# Fitting a Minibinder to a DM13 Domain

A phenylalanine sits beside a proline on a short stretch of helix, with strands and loops around it. This is our site on the target, a DM13 domain-containing protein from Cytophagales. Every structure and binding outcome here comes from computation, with nothing measured.

The target: MKNIKVTLLFLLTMGCIGTDIVDDAVPAKVVIQNPIDTLKVGESYQFKARYTDESGEIVNVPISWESANDDIISITADGLATAEMQGSTMVTASHDTAGDTLYLVAGERTTASVSLRTADLMTSSTYPLKGSAELEEKDDGALELRFGTDFKTTSALPGLYVYLSNNLNSTANAYEIGAVDQFEGAQTYPIDAAVGINDFDYVLFYCKPFNVPVGEGLLVP

The starting 65-residue minibinder: QEEKKMLRKIRFIVLEIAVILHEIMKTKKLSKEEMEMAKMLIELLKKIMKIIQEMQEEAQEKRRQ

The starting design has no reliable modelled pose. We compare each design with the parent, the best design so far. Mutations are always in the binder, and residues numbered above 100 always belong to the target.

## 1. Ile42Leu and Leu45Met

Can the Ile42Leu, Leu45Met variant out-bind the parent?

Result: No, it is predicted to roughly tie. Both mutations exchange one hydrophobic side chain for another on helix 2. Neither design docks convincingly, so we have no contacts to compare, and the parent stays.

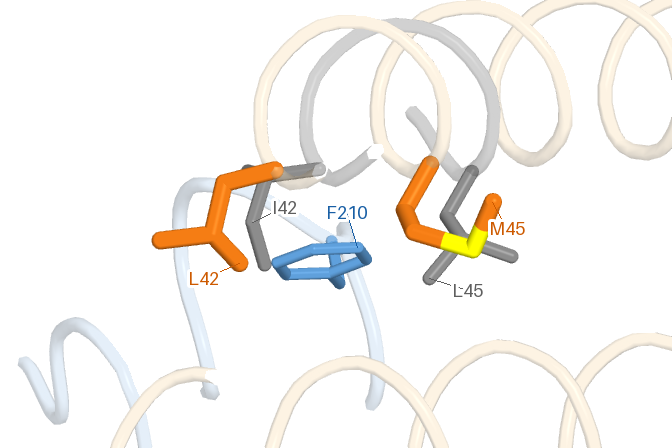
Ile42Leu and Leu45Met near Phe210, with old side chains gray, new ones orange and target residues blue. These views use one predicted model apiece and draw its polar contacts as dashes; the text counts only contacts that most of the models share.

## 2. Gln53Asn

Is binding impaired by Gln53Asn?

Result: No, predicted binding is about the same. This helix 2 amide becomes one carbon shorter, but with the pose still uncertain, we learn little about the position. We keep Gln53.

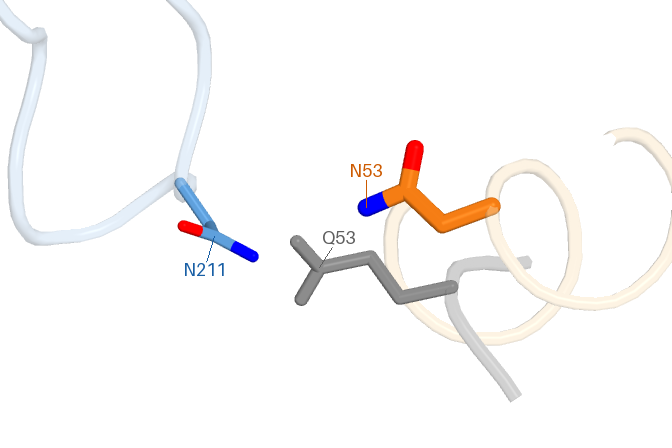
Gln53Asn with the target's Asn211.

## 3. Leu15Phe

Is there any binding penalty from Leu15Phe?

Result: None; the model predicts a bonus. A credible pose appears, with Phe15 on helix 1 nestled against the target's Tyr127, Leu157, Pro158, Cys207, Phe210 and Val212. A broad aromatic ring plausibly fills this hydrophobic patch better than leucine does. This design becomes the parent.

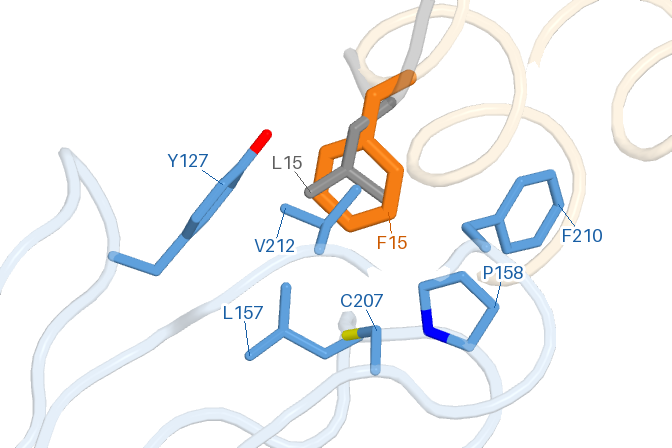
Leu15Phe among Tyr127, Leu157, Pro158, Cys207, Phe210 and Val212.

## 4. Arg11Gln and Phe15Tyr

Are Arg11Gln and Phe15Tyr together likely to strengthen binding?

Result: No, they probably weaken it greatly. In the parent, Arg11 on helix 1 hydrogen-bonds to the backbone of the target's Asn211; now the whole pose is uncertain. Glutamine is shorter and uncharged, while tyrosine brings a hydroxyl into hydrophobic surroundings. Either could be responsible, and we keep neither.

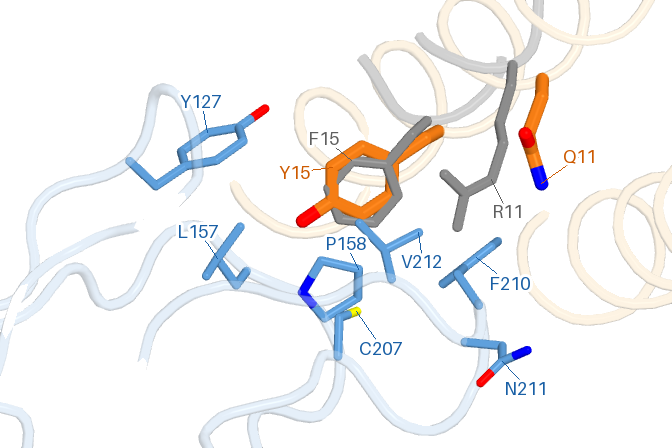
Arg11Gln and Phe15Tyr with Tyr127, Leu157, Phe210, Asn211 and Val212.

## 5. His22Trp

Would His22Trp hurt the binder's grip on the target?

Result: No, it is expected to improve it. His22, on helix 1, touches Pro158 and hydrogen-bonds to the Ala156 backbone. Tryptophan gives up that bond but lies against Leu157, Pro158 and Phe210, which should suit its large ring.

The pose also shifts. Arg11 gains hydrogen bonds to Tyr206 and the Asn169 backbone, plus contact with Val212. Meanwhile Phe15 leaves Pro158, Val19 leaves Ala156, and Lys26 loses its bond to the Ser155 backbone. The benefit may therefore be partly indirect. This is our new parent.

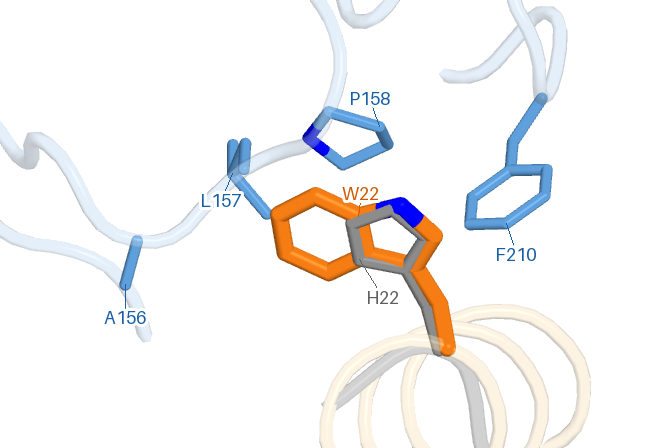
His22Trp with Ala156, Leu157, Pro158 and Phe210, the old binder overlaid on the new pose.

## 6. Lys46Phe

Can the Lys46Phe variant out-bind the parent?

Result: No, it falls far short in the prediction. Lys46, on helix 2, rests against the target's Phe210, and with phenylalanine there the binder no longer docks reliably. Perhaps a flexible chain fits where a rigid ring cannot. Lys46 stays.

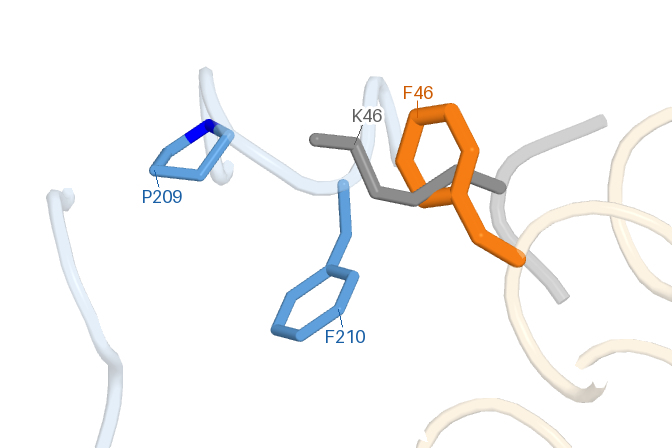
Lys46Phe beside Pro209 and Phe210.

## 7. Phe15Met

Is binding impaired by Phe15Met?

Result: Yes, modelled binding is severely impaired. Phe15 contacts Tyr127, Leu157, Cys207, Phe210 and Val212, whereas methionine leaves no dependable pose. Hydrophobicity alone seems insufficient, and the ring's shape probably matters. We keep Phe15.

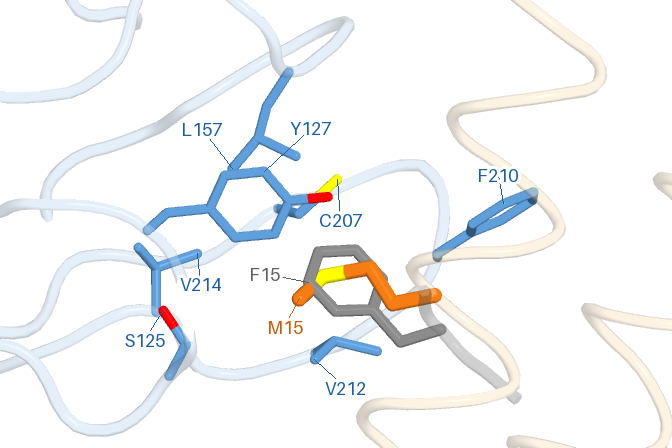
Phe15Met among Tyr127, Leu157, Cys207, Phe210, Val212 and Val214.

## 8. Gln53Gly

Is there any binding penalty from Gln53Gly?

Result: Yes, a penalty is predicted. In this parent, Gln53 hydrogen-bonds to Ser170, Tyr206, Asn211 and the Asn169 backbone, its amide able both to donate and to accept. Glycine makes no lasting contact and may also loosen the helix. The parent stands.

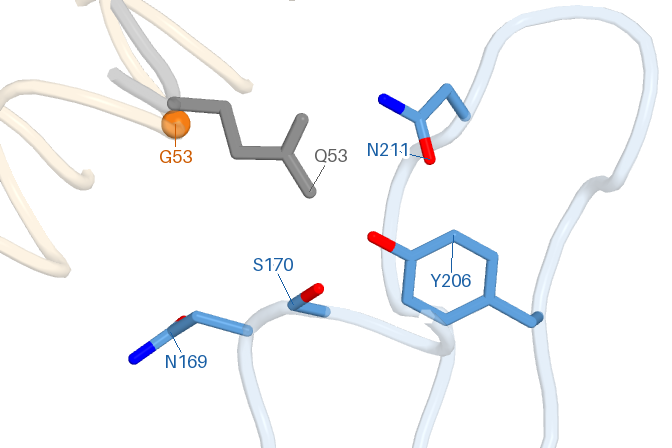
Gln53Gly with Asn169, Ser170, Tyr206 and Asn211.

## 9. Gln56Glu and Glu57Lys

Are Gln56Glu and Glu57Lys likely to strengthen binding?

Result: No, they probably weaken it. On helix 2, Gln56 grazes Asn169 and Glu57 grazes Ser170; neither replacement stays in touch with the target. The pose shifts, and Arg11 loses its hydrogen bonds to Asn169, Tyr206 and Asn211. New backbone bonds, from Lys26 to Ser155 and from Gln53 to Phe210 and Asn211, apparently fail to compensate. We cannot single out either mutation, and both are dropped.

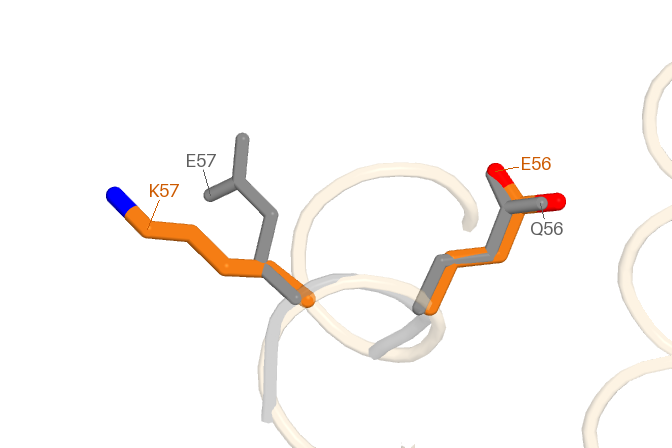
Gln56Glu and Glu57Lys, the old binder overlaid on the new pose, with no target residue near enough to draw.

## 10. Arg11His and Phe15Leu

Would Arg11His with Phe15Leu hurt the binder's grip?

Result: Yes, it would greatly weaken predicted binding. No trustworthy pose remains. Histidine lacks the reach of Arg11 toward Asn169, Tyr206 and Asn211, and leucine removes the ring from the hydrophobic patch. Design 3 suggests that leucine alone could be costly, so histidine's share is unknown. The parent stays.

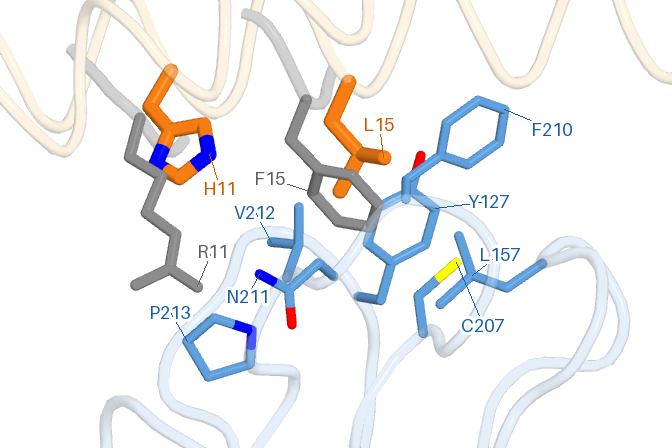
Arg11His and Phe15Leu with Tyr127, Leu157, Phe210, Asn211 and Val212.

## 11. Gln53Leu

Can the Gln53Leu variant out-bind the parent?

Result: No, it is computed to fall far short. Leucine touches Asn211 but cannot replace glutamine's hydrogen bonds. Arg11 also loses Asn169, Tyr206 and Val212. That wider disruption may explain why leucine costs more than glycine. We retain Gln53.

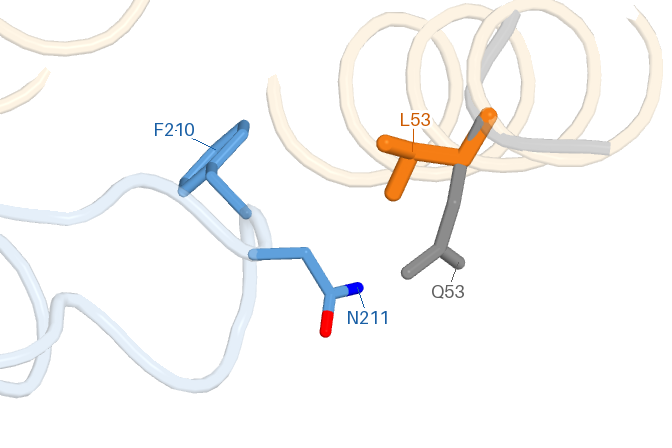
Gln53Leu with Phe210 and Asn211, the old binder overlaid on the new pose.

## 12. Glu57Gln

Is binding impaired by Glu57Gln?

Result: No, the prediction is that it is preserved. The faint contact with Ser170 disappears along with the negative charge, so neither seems to contribute much. With no gain, we keep the parent.

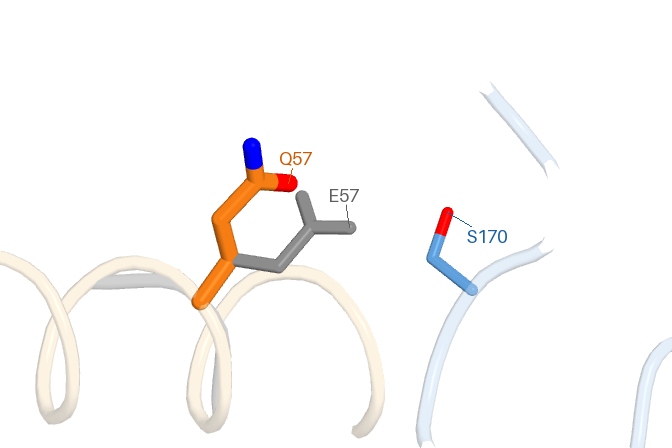
Glu57Gln near the target's Ser170.

## 13. Glu57Leu and Gln60Glu

Is there any binding penalty from Glu57Leu with Gln60Glu?

Result: None; we see a large predicted bonus. Leu57 settles against Ser170, which glutamate only brushes. Farther along helix 2, Gln60 has no stable partner, but Glu60 hydrogen-bonds to Asn167 and Asn169, whose amides suit a carboxylate. Gln53 loses its bond to Ser170. A firmer hold on this target loop probably explains the gain, though we cannot divide the credit. Both mutations enter the parent.

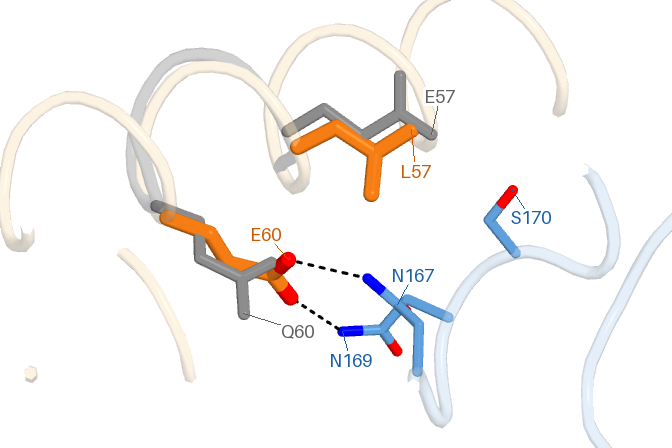
Glu57Leu and Gln60Glu with Asn167, Asn169 and Ser170.

## 14. Arg11Gln and Trp22Leu

Are Arg11Gln and Trp22Leu likely to strengthen binding?

Result: No, they probably weaken it drastically. The pose becomes unreliable. Arg11's hydrogen bonds and Trp22's contacts with Leu157 and Pro158 are both at stake, so smaller side chains may loosen helix 1 at separate points. Their individual effects are unresolved, and we keep neither.

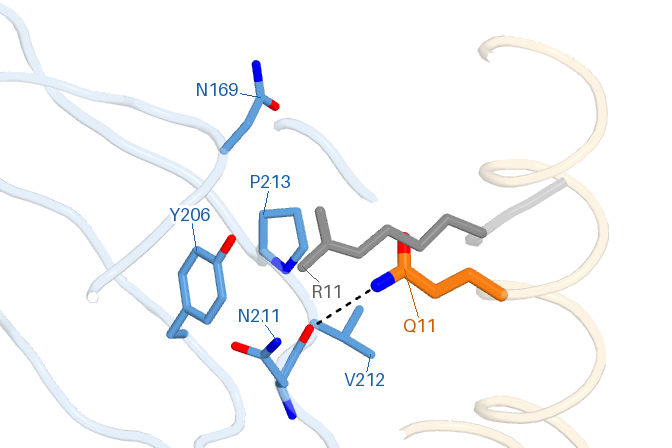
Arg11Gln with Asn169, Tyr206, Asn211, Val212 and Pro213.

## 15. Arg11Leu

Would Arg11Leu hurt the binder's grip?

Result: Yes, it would weaken modelled binding. Leucine keeps none of arginine's contacts. Met49 also leaves Val212, and Gln53 loses its bonds to Asn169 and Tyr206. Arg8 and Gln53 find new bonds to the backbones of Ser124 and Asn211, respectively, but these seem insufficient. Together with design 11, this suggests that Arg11 and Gln53 support each other's placement. The parent stays.

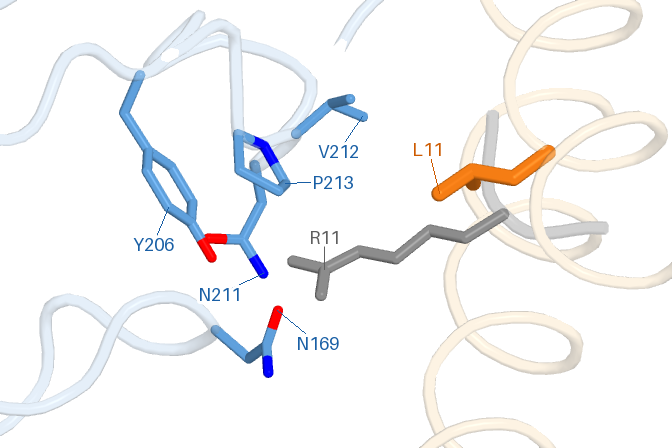
Arg11Leu with Asn169, Tyr206, Asn211, Val212 and Pro213.

## What does this target want?

The best overall is design 13, carrying Leu15Phe, His22Trp, Glu57Leu and Gln60Glu. Its interface is modelled with confidence, and its predicted binding is far better than the starting design's.

Its sequence: QEEKKMLRKIRFIVFEIAVILWEIMKTKKLSKEEMEMAKMLIELLKKIMKIIQEMQLEAEEKRRQ

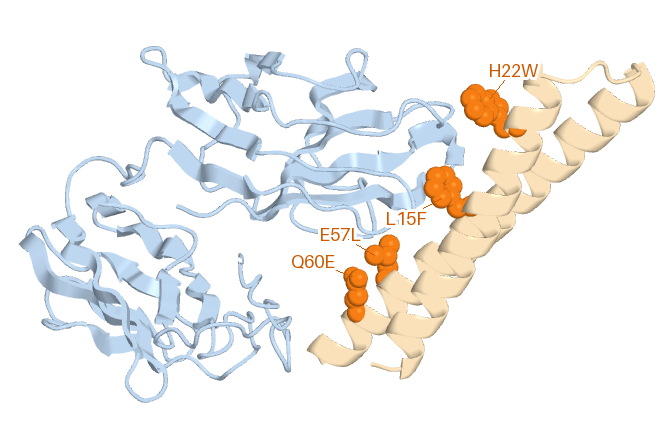
The final complex, with the target pale blue, the binder pale orange and side chains changed from the start as orange spheres.

The predictions favor aromatic rings on helix 1: phenylalanine at 15, in the patch formed by the target's Tyr127, Leu157, Cys207, Phe210, Val212 and Val214, and tryptophan at 22, against Leu157 and Pro158. The binder's Ala18, Val19, Ile42, Lys46 and Met49 gather around Phe210, while Phe12 and Glu16 engage the loop around Thr126.

Beside this hydrophobic core, the predictions favor long hydrogen-bonding side chains, with Arg11 and Gln53 both reaching the target's Asn169, Tyr206 and Asn211. They also favor Leu57 and Glu60 as a pair along the loop from Asn167 to Ser170.

They disfavor leucine or methionine at 15, leucine at 11, glycine or leucine at 53, phenylalanine at 46, and the combination of Glu56 with Lys57.